Target: a methylated-DNA-[protein]-cysteine S-methyltransferase DNA binding domain-containing protein from Gammaproteobacteria: MTTPEQNRERIWQVVYRIPEGKVASYGQVAQQAGIPNAARLVGNTLRNLPAGTSLPWHRVVNSQGKISHPLNAPSHKEQKQRLVSEGVIFNKEKIPRSHFFW

Starting binder, an 83-residue minibinder: MSERAELEFDLEILIDELFEELPEKIEEFPDNPEFRRIFEELRRAMAEYKSGGMSPRELRRLIAEMDDLLEALMAARARAARR

Here is the predicted structure of the unmutated complex.
Amino acid sequence: MTTPEQNRERIWQVVYRIPEGKVASYGQVAQQAGIPNAARLVGNTLRNLPAGTSLPWHRVVNSQGKISHPLNAPSHKEQKQRLVSEGVIFNKEKIPRSHFFW
Amino acid sequence: MSERAELEFDLEILIDELFEELPEKIEEFPDNPEFRRIFEELRRAMAEYKSGGMSPRELRRLIAEMDDLLEALMAARARAARR
């Protein structure tokens, strides 16, 4: 029923609501956007943001609290640095459930 | 971001989505062979991915396989809910 453009906008609005210092999983974002079983769509949407966007894509991680970008990718380091600067704590590469917004 | 990194990102999200749900379903429906089969295929996919050295073509094949497993999980979940 929804168009790809509508799905993208729903995902954007959900991610925008994640406050500084909190995270959510790709699956949680998909659920909140009303697009069930769409974690990969969320990931791809956030990976393809227009240049210069302020959307806090870095606040979205996998369900285990881990960064999904490969360890050697620049995006992995960028995401980790942004989360650390917001006060998110990593314990053995995992973000504890206390930092999850939903 | 390189093609390989994009494929690895996609694969990681798919595997995570499957792994998040499957242990719960196996615990809830311990006699259901569909969830166990899907879990075994997920473990195989993770082992193959962790062995390293996969080409982009091999990564795309594995992603398609994981997409099929996710679809199978949704179907098995629906069947289990009707019982």

Structures and outcomes alike are computed: each effect comes from a structure prediction model's view of the interface, and no experiment has confirmed it.

## Trial 1: positions 5 and 9

The substitutions are Ala5 to Gln and Phe9 to Tyr, both in the binder's helix 1. Ala5 only grazes the target's Pro70, while Phe9 packs against target residues Tyr26, Gly43, Arg47, Ser68 and His69.

In simulations of the complex with the target, the double variant is predicted to bind more favorably than the parent, and it becomes the new parent. Gln5 now packs on Pro70 and Ala73 and hydrogen-bonds to Asn72. Tyr9 keeps every Phe9 contact and adds hydrogen bonds to Tyr26 and the backbone of Gly43. The likely reason is added polar reach, though the two effects can't be separated.

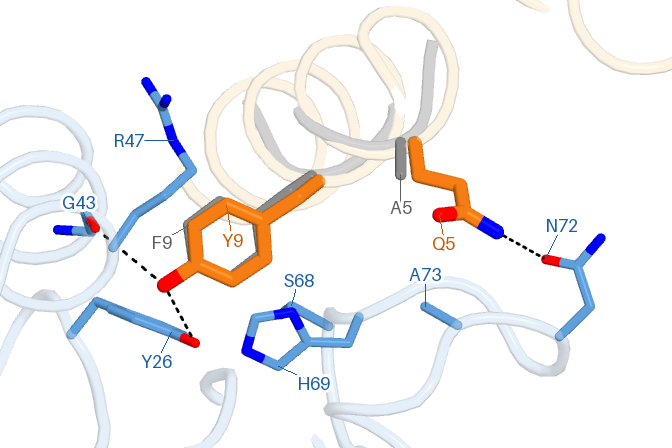
Close-up of Ala5 to Gln and Phe9 to Tyr, with the old side chains in gray, the new ones in orange and target residues, including Tyr26, Gly43, Arg47 and Asn72, in blue. Here and below, any dashes link polar atoms that lie close in one sampled model; some don't hold up in repeat predictions, and the text doesn't count them.

## Trial 2: positions 6, 63 and 77

Next come Glu6 to Val, Ile63 to Leu and Arg77 to His. Glu6, in helix 1, packs on the target's Arg47 and forms a salt bridge with it. Ile63 and Arg77, in helix 3, have no lasting target contact.

Predicted status of the triple variant: affinity improved over the parent, so all three changes are carried forward. Val6 still packs on Arg47 without the salt bridge, Leu63 now packs on Arg40, and His77 touches nothing. Losing Glu6's charge may be affordable because the binder's Asp10 still pairs with Arg47. Which change helps is unresolved.

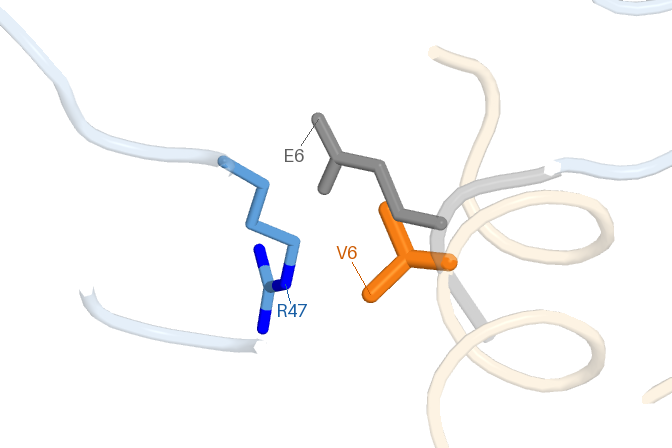
Close-up of Glu6 to Val beside the target's Arg47.

## Trial 3: positions 9, 10 and 70

This trial combines Tyr9 to Leu, Asp10 to Glu and Leu70 to His. Tyr9 packs on the target's Tyr26, Gly43, Arg47, Ser68 and His69 and hydrogen-bonds to the backbone of Gly43. Asp10 forms salt bridges with Arg40 and Arg47, and Leu70, in helix 3, just reaches Asn37.

Computed for the triple variant: roughly unaltered binding to the target. The parent stays. Leu9 keeps only Ser68 and His69, Glu10 holds both salt bridges, and His70 packs on Asn37 and hydrogen-bonds to its backbone. The new polar contact at 70 may offset what the smaller, non-aromatic Leu9 gives up.

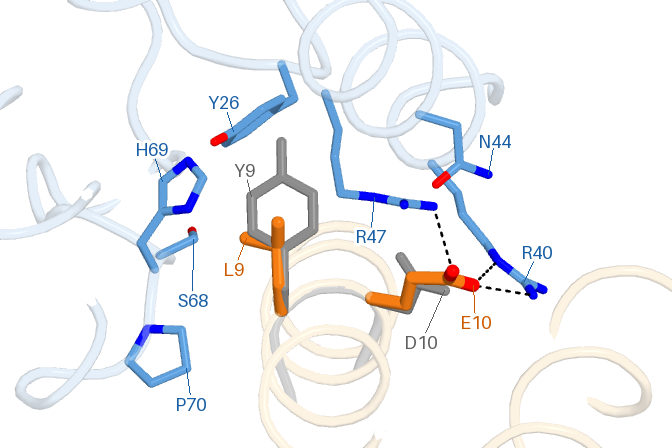
Close-up of Tyr9 to Leu and Asp10 to Glu, with target residues including Tyr26, Arg40, Arg47 and His69.

## Trial 4: positions 12, 17 and 63

The substitutions are Glu12 to Gln, Glu17 to Lys and Leu63 to Phe. In helix 1, Glu12 packs on and hydrogen-bonds to the target's Asn62 and Ser68, and Glu17 packs on Asn37 and Ala39 and hydrogen-bonds to the backbone of Ala38. Leu63 packs on Arg40.

Bottom line on the triple variant: much poorer predicted binding, and the parent stays. The model finds no trustworthy placement, so new contacts can't be read. One plausible factor is charge: two acidic residues disappear, one replaced by a positive side chain, facing a target surface that carries Arg40 and Arg47.

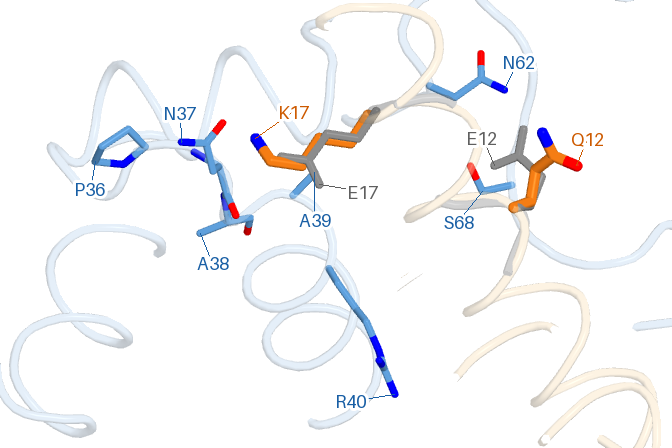
Close-up of Glu12 to Gln and Glu17 to Lys, the variant laid onto the earlier design's pose, with target residues including Asn37, Ala39, Asn62 and Ser68.

## Trial 5: positions 14 and 27

Leu14 to Ala is paired with Glu27 to Arg, both in helix 1. Leu14 makes only slight contact with the target's Arg40, and Glu27 makes none that lasts.

In simulations of the complex with the target, the double variant is predicted to bind about as favorably as the parent, which is kept. Ala14 packs on Arg40, as Ile13 now does too, while Arg27 remains uninvolved. Leu14 seems to contribute little, so a smaller side chain costs little.

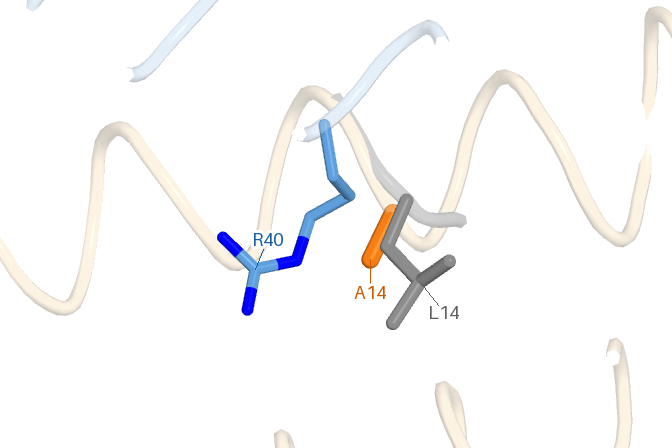
Close-up of Leu14 to Ala beside the target's Arg40.

## Trial 6: positions 13 and 16

Here Ile13 becomes Gly and Asp16 becomes Ser. Ile13 packs on the target's Tyr26, Ala39 and Ser68. Asp16, about one turn along helix 1, packs on Asn62 and Ser63 and hydrogen-bonds to both the side chain and backbone of Ser63.

Predicted status of the double variant: affinity greatly diminished versus the parent, which stays. No reliable pose emerges. Glycine removes the whole hydrophobic side chain at 13, and serine is shorter and uncharged at 16; either loss could matter.

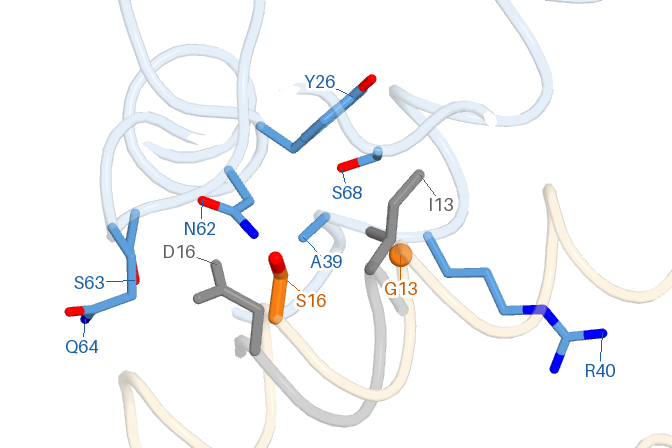
Close-up of Ile13 to Gly and Asp16 to Ser, the variant laid onto the earlier design's pose, with target residues including Tyr26, Ala39, Asn62 and Ser63.

## Trial 7: positions 5 and 70

The pair is Gln5 to Arg and Leu70 to Val. Gln5 packs on the target's Pro70 and Ala73 and hydrogen-bonds to Asn72; Leu70 just reaches Asn37.

Computed for the double variant: much weaker binding to the target, so the parent remains. Arg5 nevertheless keeps its packing and hydrogen-bonds to the backbone of Asn72. Val70 loses touch with Asn37, and Glu12 loses Asn62. These modest shifts don't fully explain so large a drop, though extra positive charge may suit this arginine-bearing surface poorly.

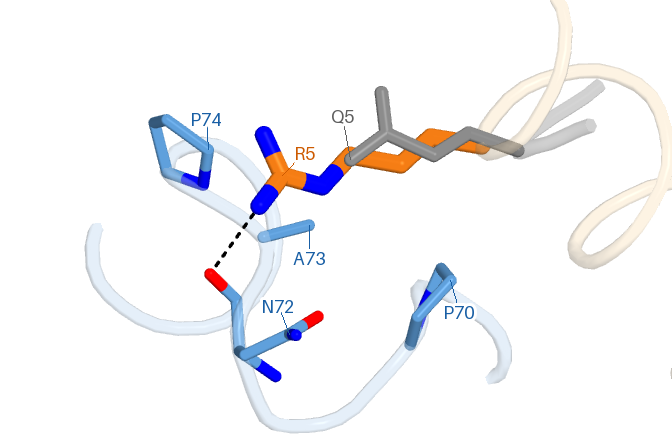
Close-up of Gln5 to Arg, with target residues Pro70, Asn72, Ala73 and Pro74.

## Trial 8: positions 5, 16 and 20

Gln5 to Arg returns, now with Asp16 to Met and Glu20 to Asp. Asp16 holds Asn62 and Ser63 of the target as before, and Glu20, one turn further along helix 1, packs on Ser63.

Bottom line on the triple variant: much poorer predicted binding, with the parent unchanged. The pose is unreliable, so its contacts say nothing. Methionine has no charge to replace Asp16's beside polar Ser63, a possible contributor among three changes.

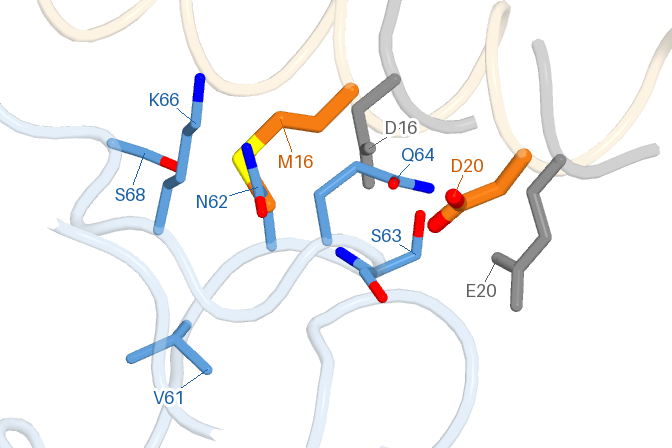
Close-up of Asp16 to Met and Glu20 to Asp, the variant laid onto the earlier design's pose, with target residues including Asn62, Ser63 and Gln64.

## Trial 9: positions 9, 16 and 63

The substitutions are Tyr9 to Arg, Asp16 to Ser and Leu63 to Asp. In the parent, Tyr9 packs across Tyr26, Gly43, Arg47, Ser68 and His69 of the target, Asp16 holds Ser63, and Leu63 packs on Arg40.

In simulations of the complex with the target, the triple variant is predicted to bind far less favorably than the parent, which stays in place. Again the model settles on no dependable pose. Arg9 would put positive charge near the target's Arg47, a likely mismatch, but the blame can't be divided.

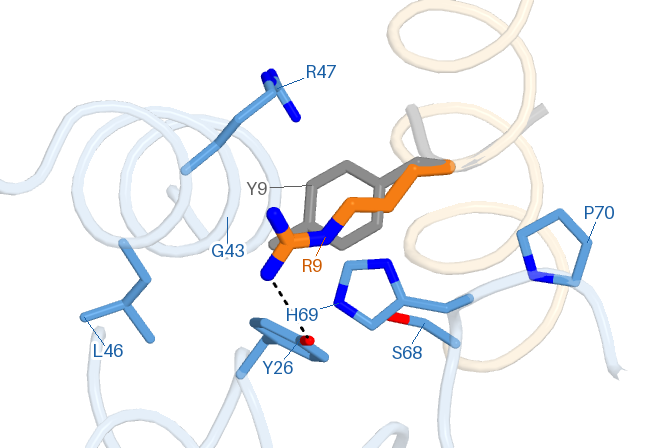
Close-up of Tyr9 to Arg, with target residues including Tyr26, Gly43, Arg47 and His69.

## Trial 10: positions 8, 20 and 21

Three helix 1 acids change: Glu8 to Asp, Glu20 to Pro and Glu21 to Asp. Glu8 and Glu21 lightly touch the target's Pro70 and Asn37, respectively, and Glu20 packs on Ser63.

Predicted status of the triple variant: affinity greatly diminished versus the parent, which is retained. The placement is too uncertain to interpret. Proline is poorly tolerated within helices, so Glu20 to Pro is a reasonable suspect, though not an isolated one.

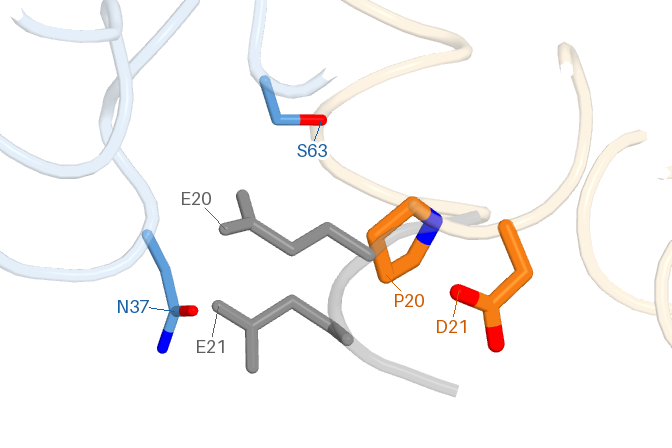
Close-up of Glu20 to Pro and Glu21 to Asp, with target residues Asn37 and Ser63.

## Trial 11: positions 8, 12 and 21

This set is Glu8 to Leu, Glu12 to Asp and Glu21 to Asp. Glu8 and Glu21 have only slight contacts, while Glu12 packs on and hydrogen-bonds to the target's Asn62 and Ser68.

Computed for the triple variant: essentially unaltered binding to the target. The parent stays. Leu8 packs on Pro70, Asp12 keeps both hydrogen bonds but packs only on Ser68, and Asp21 still grazes Asn37. Asp12 may be tolerated because it preserves the negative charge.

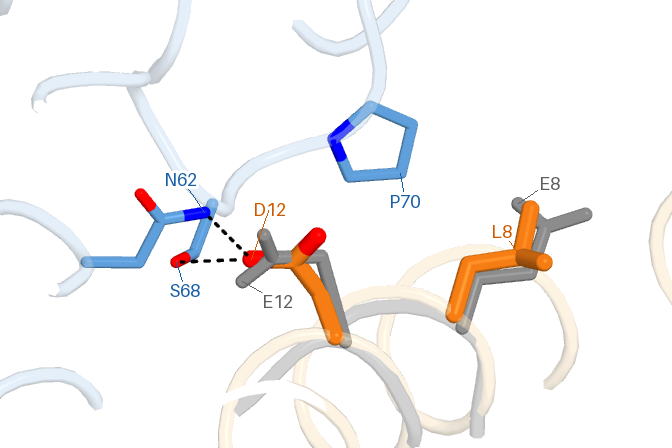
Close-up of Glu8 to Leu and Glu12 to Asp, with target residues Asn62, Ser68 and Pro70.

## Trial 12: positions 63 and 67

Leu63 to Phe is joined by Asp67 to Gln, both in helix 3. Leu63 packs on the target's Arg40, and Asp67 forms a salt bridge with the same residue.

Bottom line on the double variant: much poorer predicted binding, and the parent is kept. Neither new side chain holds a lasting target contact. Elsewhere, Tyr9 loses Tyr26 and Glu12 loses Asn62. Glutamine has no charge to pair with Arg40, which may explain part of the loss.

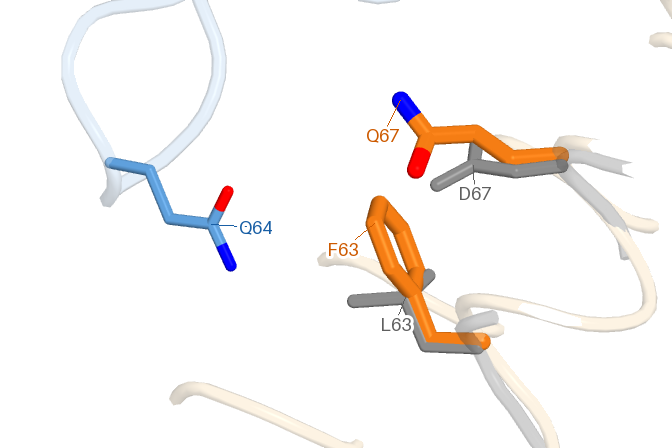
Close-up of Leu63 to Phe and Asp67 to Gln, the old binder laid onto the new pose, with the target's Gln64.

## Trial 13: positions 25, 60 and 70

The substitutions are Lys25 to Ala, Arg60 to Lys and Leu70 to His. Lys25, in helix 1, and Arg60, in helix 3, lack steady target contact; Leu70 lightly meets Asn37.

In simulations of the complex with the target, the triple variant is predicted to bind more favorably than the parent and replaces it. His70 packs on Asn37, Glu17 adds a hydrogen bond to the backbone of Ala39, and Glu21 gains one to Asn37. Positions 25 and 60 still touch nothing. A polar ring may suit Asn37 better than leucine, but the gain belongs to the set.

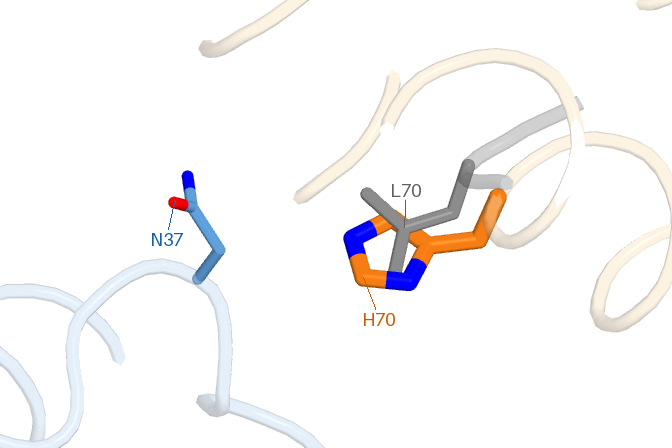
Close-up of Leu70 to His beside the target's Asn37.

## Trial 14: positions 10, 17 and 21

Asp10 to Ala, Glu17 to Ala and Glu21 to Gln are tried together. Asp10 packs on the target's Arg40 and forms a salt bridge with Arg47. Glu17 packs on Asn37 and Ala39 and hydrogen-bonds to the backbone of Ala38 and Ala39. Glu21 packs on and hydrogen-bonds to Asn37.

Predicted status of the triple variant: affinity diminished versus the parent, which stays. Ala10 and Ala17 retain only faint contacts with Arg40 and Ala39, while Gln21 keeps its hydrogen bond. The likeliest cost is the loss of charge and polar reach at 10 and 17.

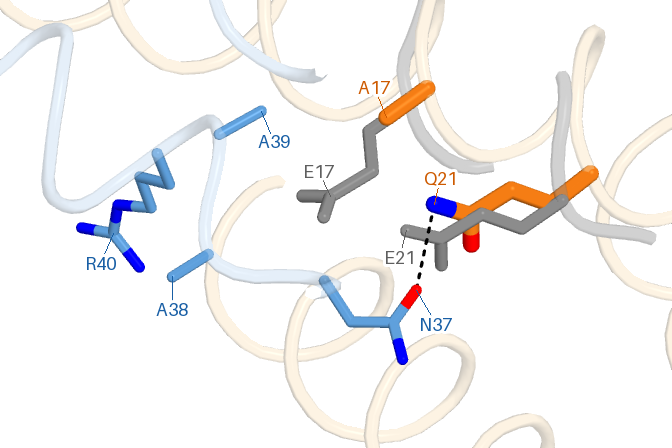
Close-up of Glu17 to Ala and Glu21 to Gln, with target residues Asn37, Ala38, Ala39 and Arg40.

## Trial 15: positions 16 and 17

Two neighbors change: Asp16 to Gln and Glu17 to Ser. Asp16 packs on the target's Asn62 and Ser63 with hydrogen bonds to Ser63; Glu17 has the contacts just described.

Computed for the double variant: much weaker binding to the target, leaving the parent in place. Gln16 merely grazes Asn62, Ser63 and Gln64, and Ser17 merely grazes Ala39. Both negative charges and all the hydrogen bonds at these positions vanish, a plausible cause.

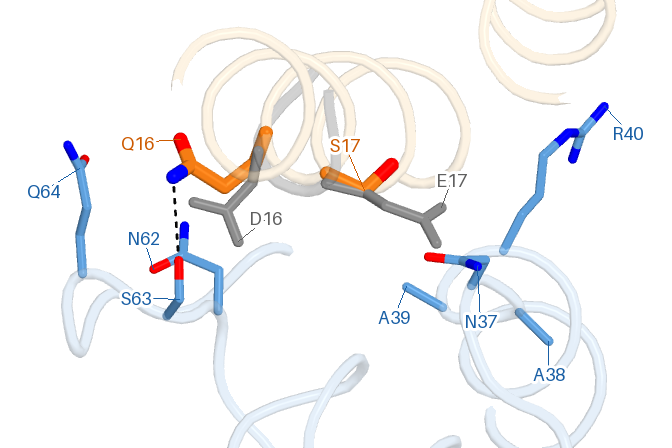
Close-up of Asp16 to Gln and Glu17 to Ser, with target residues including Asn37, Ala39, Asn62 and Ser63.

## Trial 16: positions 9 and 47

Tyr9 to Trp is paired with Ala47 to Arg. Tyr9 packs on five target residues and hydrogen-bonds to the backbone of Gly43. The binder's Ala47, in helix 2, has no steady target contact.

Bottom line on the double variant: much poorer predicted binding, so the parent stays. Trp9 still packs on the target's Gly43, Arg47, Ser68 and His69 but loses Tyr26 and the hydrogen bond. The binder's new Arg47 touches nothing. Tryptophan may simply be too large here, though the contacts alone don't account for the size of the drop.

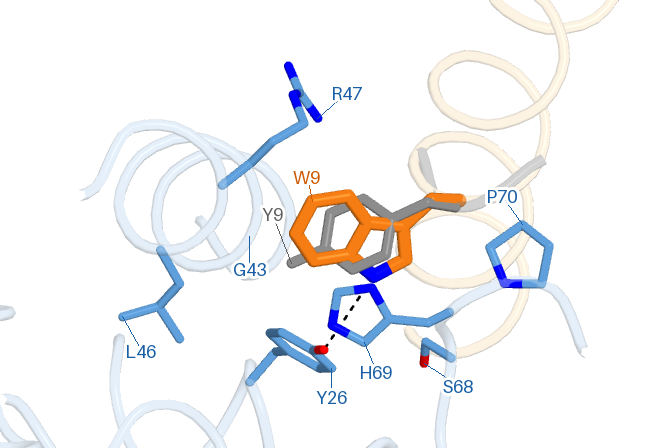
Close-up of Tyr9 to Trp, with target residues including Tyr26, Gly43, Arg47 and His69.

## Trial 17: positions 9 and 12

The pair is Tyr9 to Phe and Glu12 to Asp. Tyr9 is as before, while Glu12 in this parent has only light contact with the target's Asn62 and Ser68.

In simulations of the complex with the target, the double variant is predicted to bind about as favorably as the parent, which is retained. Phe9 keeps all of Tyr9's packing but not its hydrogen bond. Asp12 hydrogen-bonds to Asn62 and Ser68. The preserved aromatic ring probably matters more than the hydroxyl, unless Asp12 is compensating.

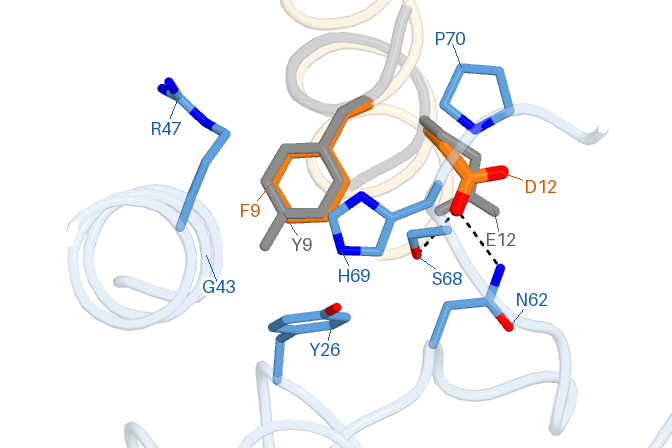
Close-up of Tyr9 to Phe and Glu12 to Asp, with target residues including Tyr26, Gly43, Asn62 and Ser68.

## Trial 18: positions 17 and 21

Glu17 to Asp and Glu21 to Asp shorten two acids. Glu17 packs on the target's Asn37 and Ala39 with hydrogen bonds to the backbone of Ala38 and Ala39; Glu21 packs on and hydrogen-bonds to Asn37.

Predicted status of the double variant: affinity diminished versus the parent, which stays. Asp17 only grazes Ala39, and Asp21 has no steady contact. Leu63 also loses Arg40, and His70 loses Asn37. Since the charge is unchanged, the shorter reach is the probable problem.

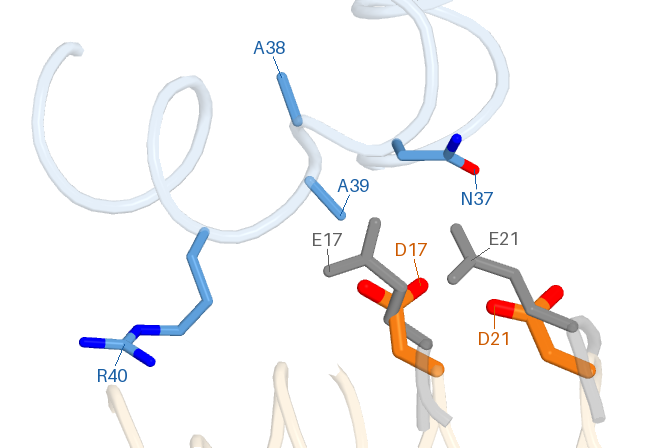
Close-up of Glu17 to Asp and Glu21 to Asp, with target residues Asn37, Ala38, Ala39 and Arg40.

## The final design

The overall best is the design from trial 13, predicted to bind far more strongly than the start. It carries Gln5, Val6, Tyr9, Ala25, Lys60, Leu63, His70 and His77.

Final design: MSERQVLEYDLEILIDELFEELPEAIEEFPDNPEFRRIFEELRRAMAEYKSGGMSPRELKRLLAEMDDLHEALMAAHARAARR

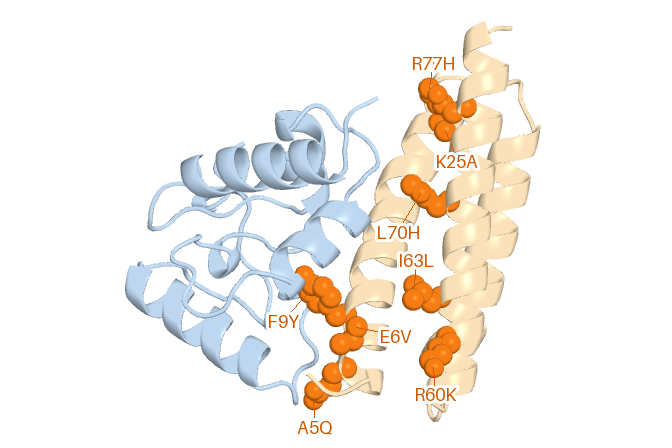
The whole final complex, with the target in pale blue, the binder in pale orange and the side chains that differ from the start as orange spheres.

## What this target wants from a binder

The predictions favor a helix 1 that combines hydrophobic packing with well-placed acids. Position 9 makes the broadest contacts and favors an aromatic ring of moderate size: Tyr and Phe both do well, and Leu is tolerated alongside other changes. Variants with Arg or Trp there fare much worse. Ile13 supplies packing against Tyr26 and Ala39, and the one variant that removes it, together with Asp16, does badly.

Acids matter around the target's arginines. Position 10 favors Asp or Glu, facing Arg40 and Arg47, and Asp67 pairs with Arg40. Asp16 deserves the most caution: every variant that replaces it, with Ser, Met or Gln, is predicted to be far worse, though always with other changes present. Position 17 favors the full length of Glu, since variants with Ala, Ser, Asp or Lys all lose ground. Position 12 accepts Asp as well as Glu.

At the edges, Gln5 suits Pro70, Asn72 and Ala73, while both variants with Arg5 fall sharply. Leu63 suits Arg40, whereas variants with Phe or Asp there do poorly. Replacing Leu70 with His, beside Asn37, comes with a held or improved prediction both times it is tried. Positions 14 and 8 look more forgiving, with Ala and Leu respectively tolerated.

What to avoid, on these predictions, is added positive charge at the contact positions, proline within helix 1, and trimming several polar contacts at once. Because substitutions were always tested in groups, these remain leads to test one at a time.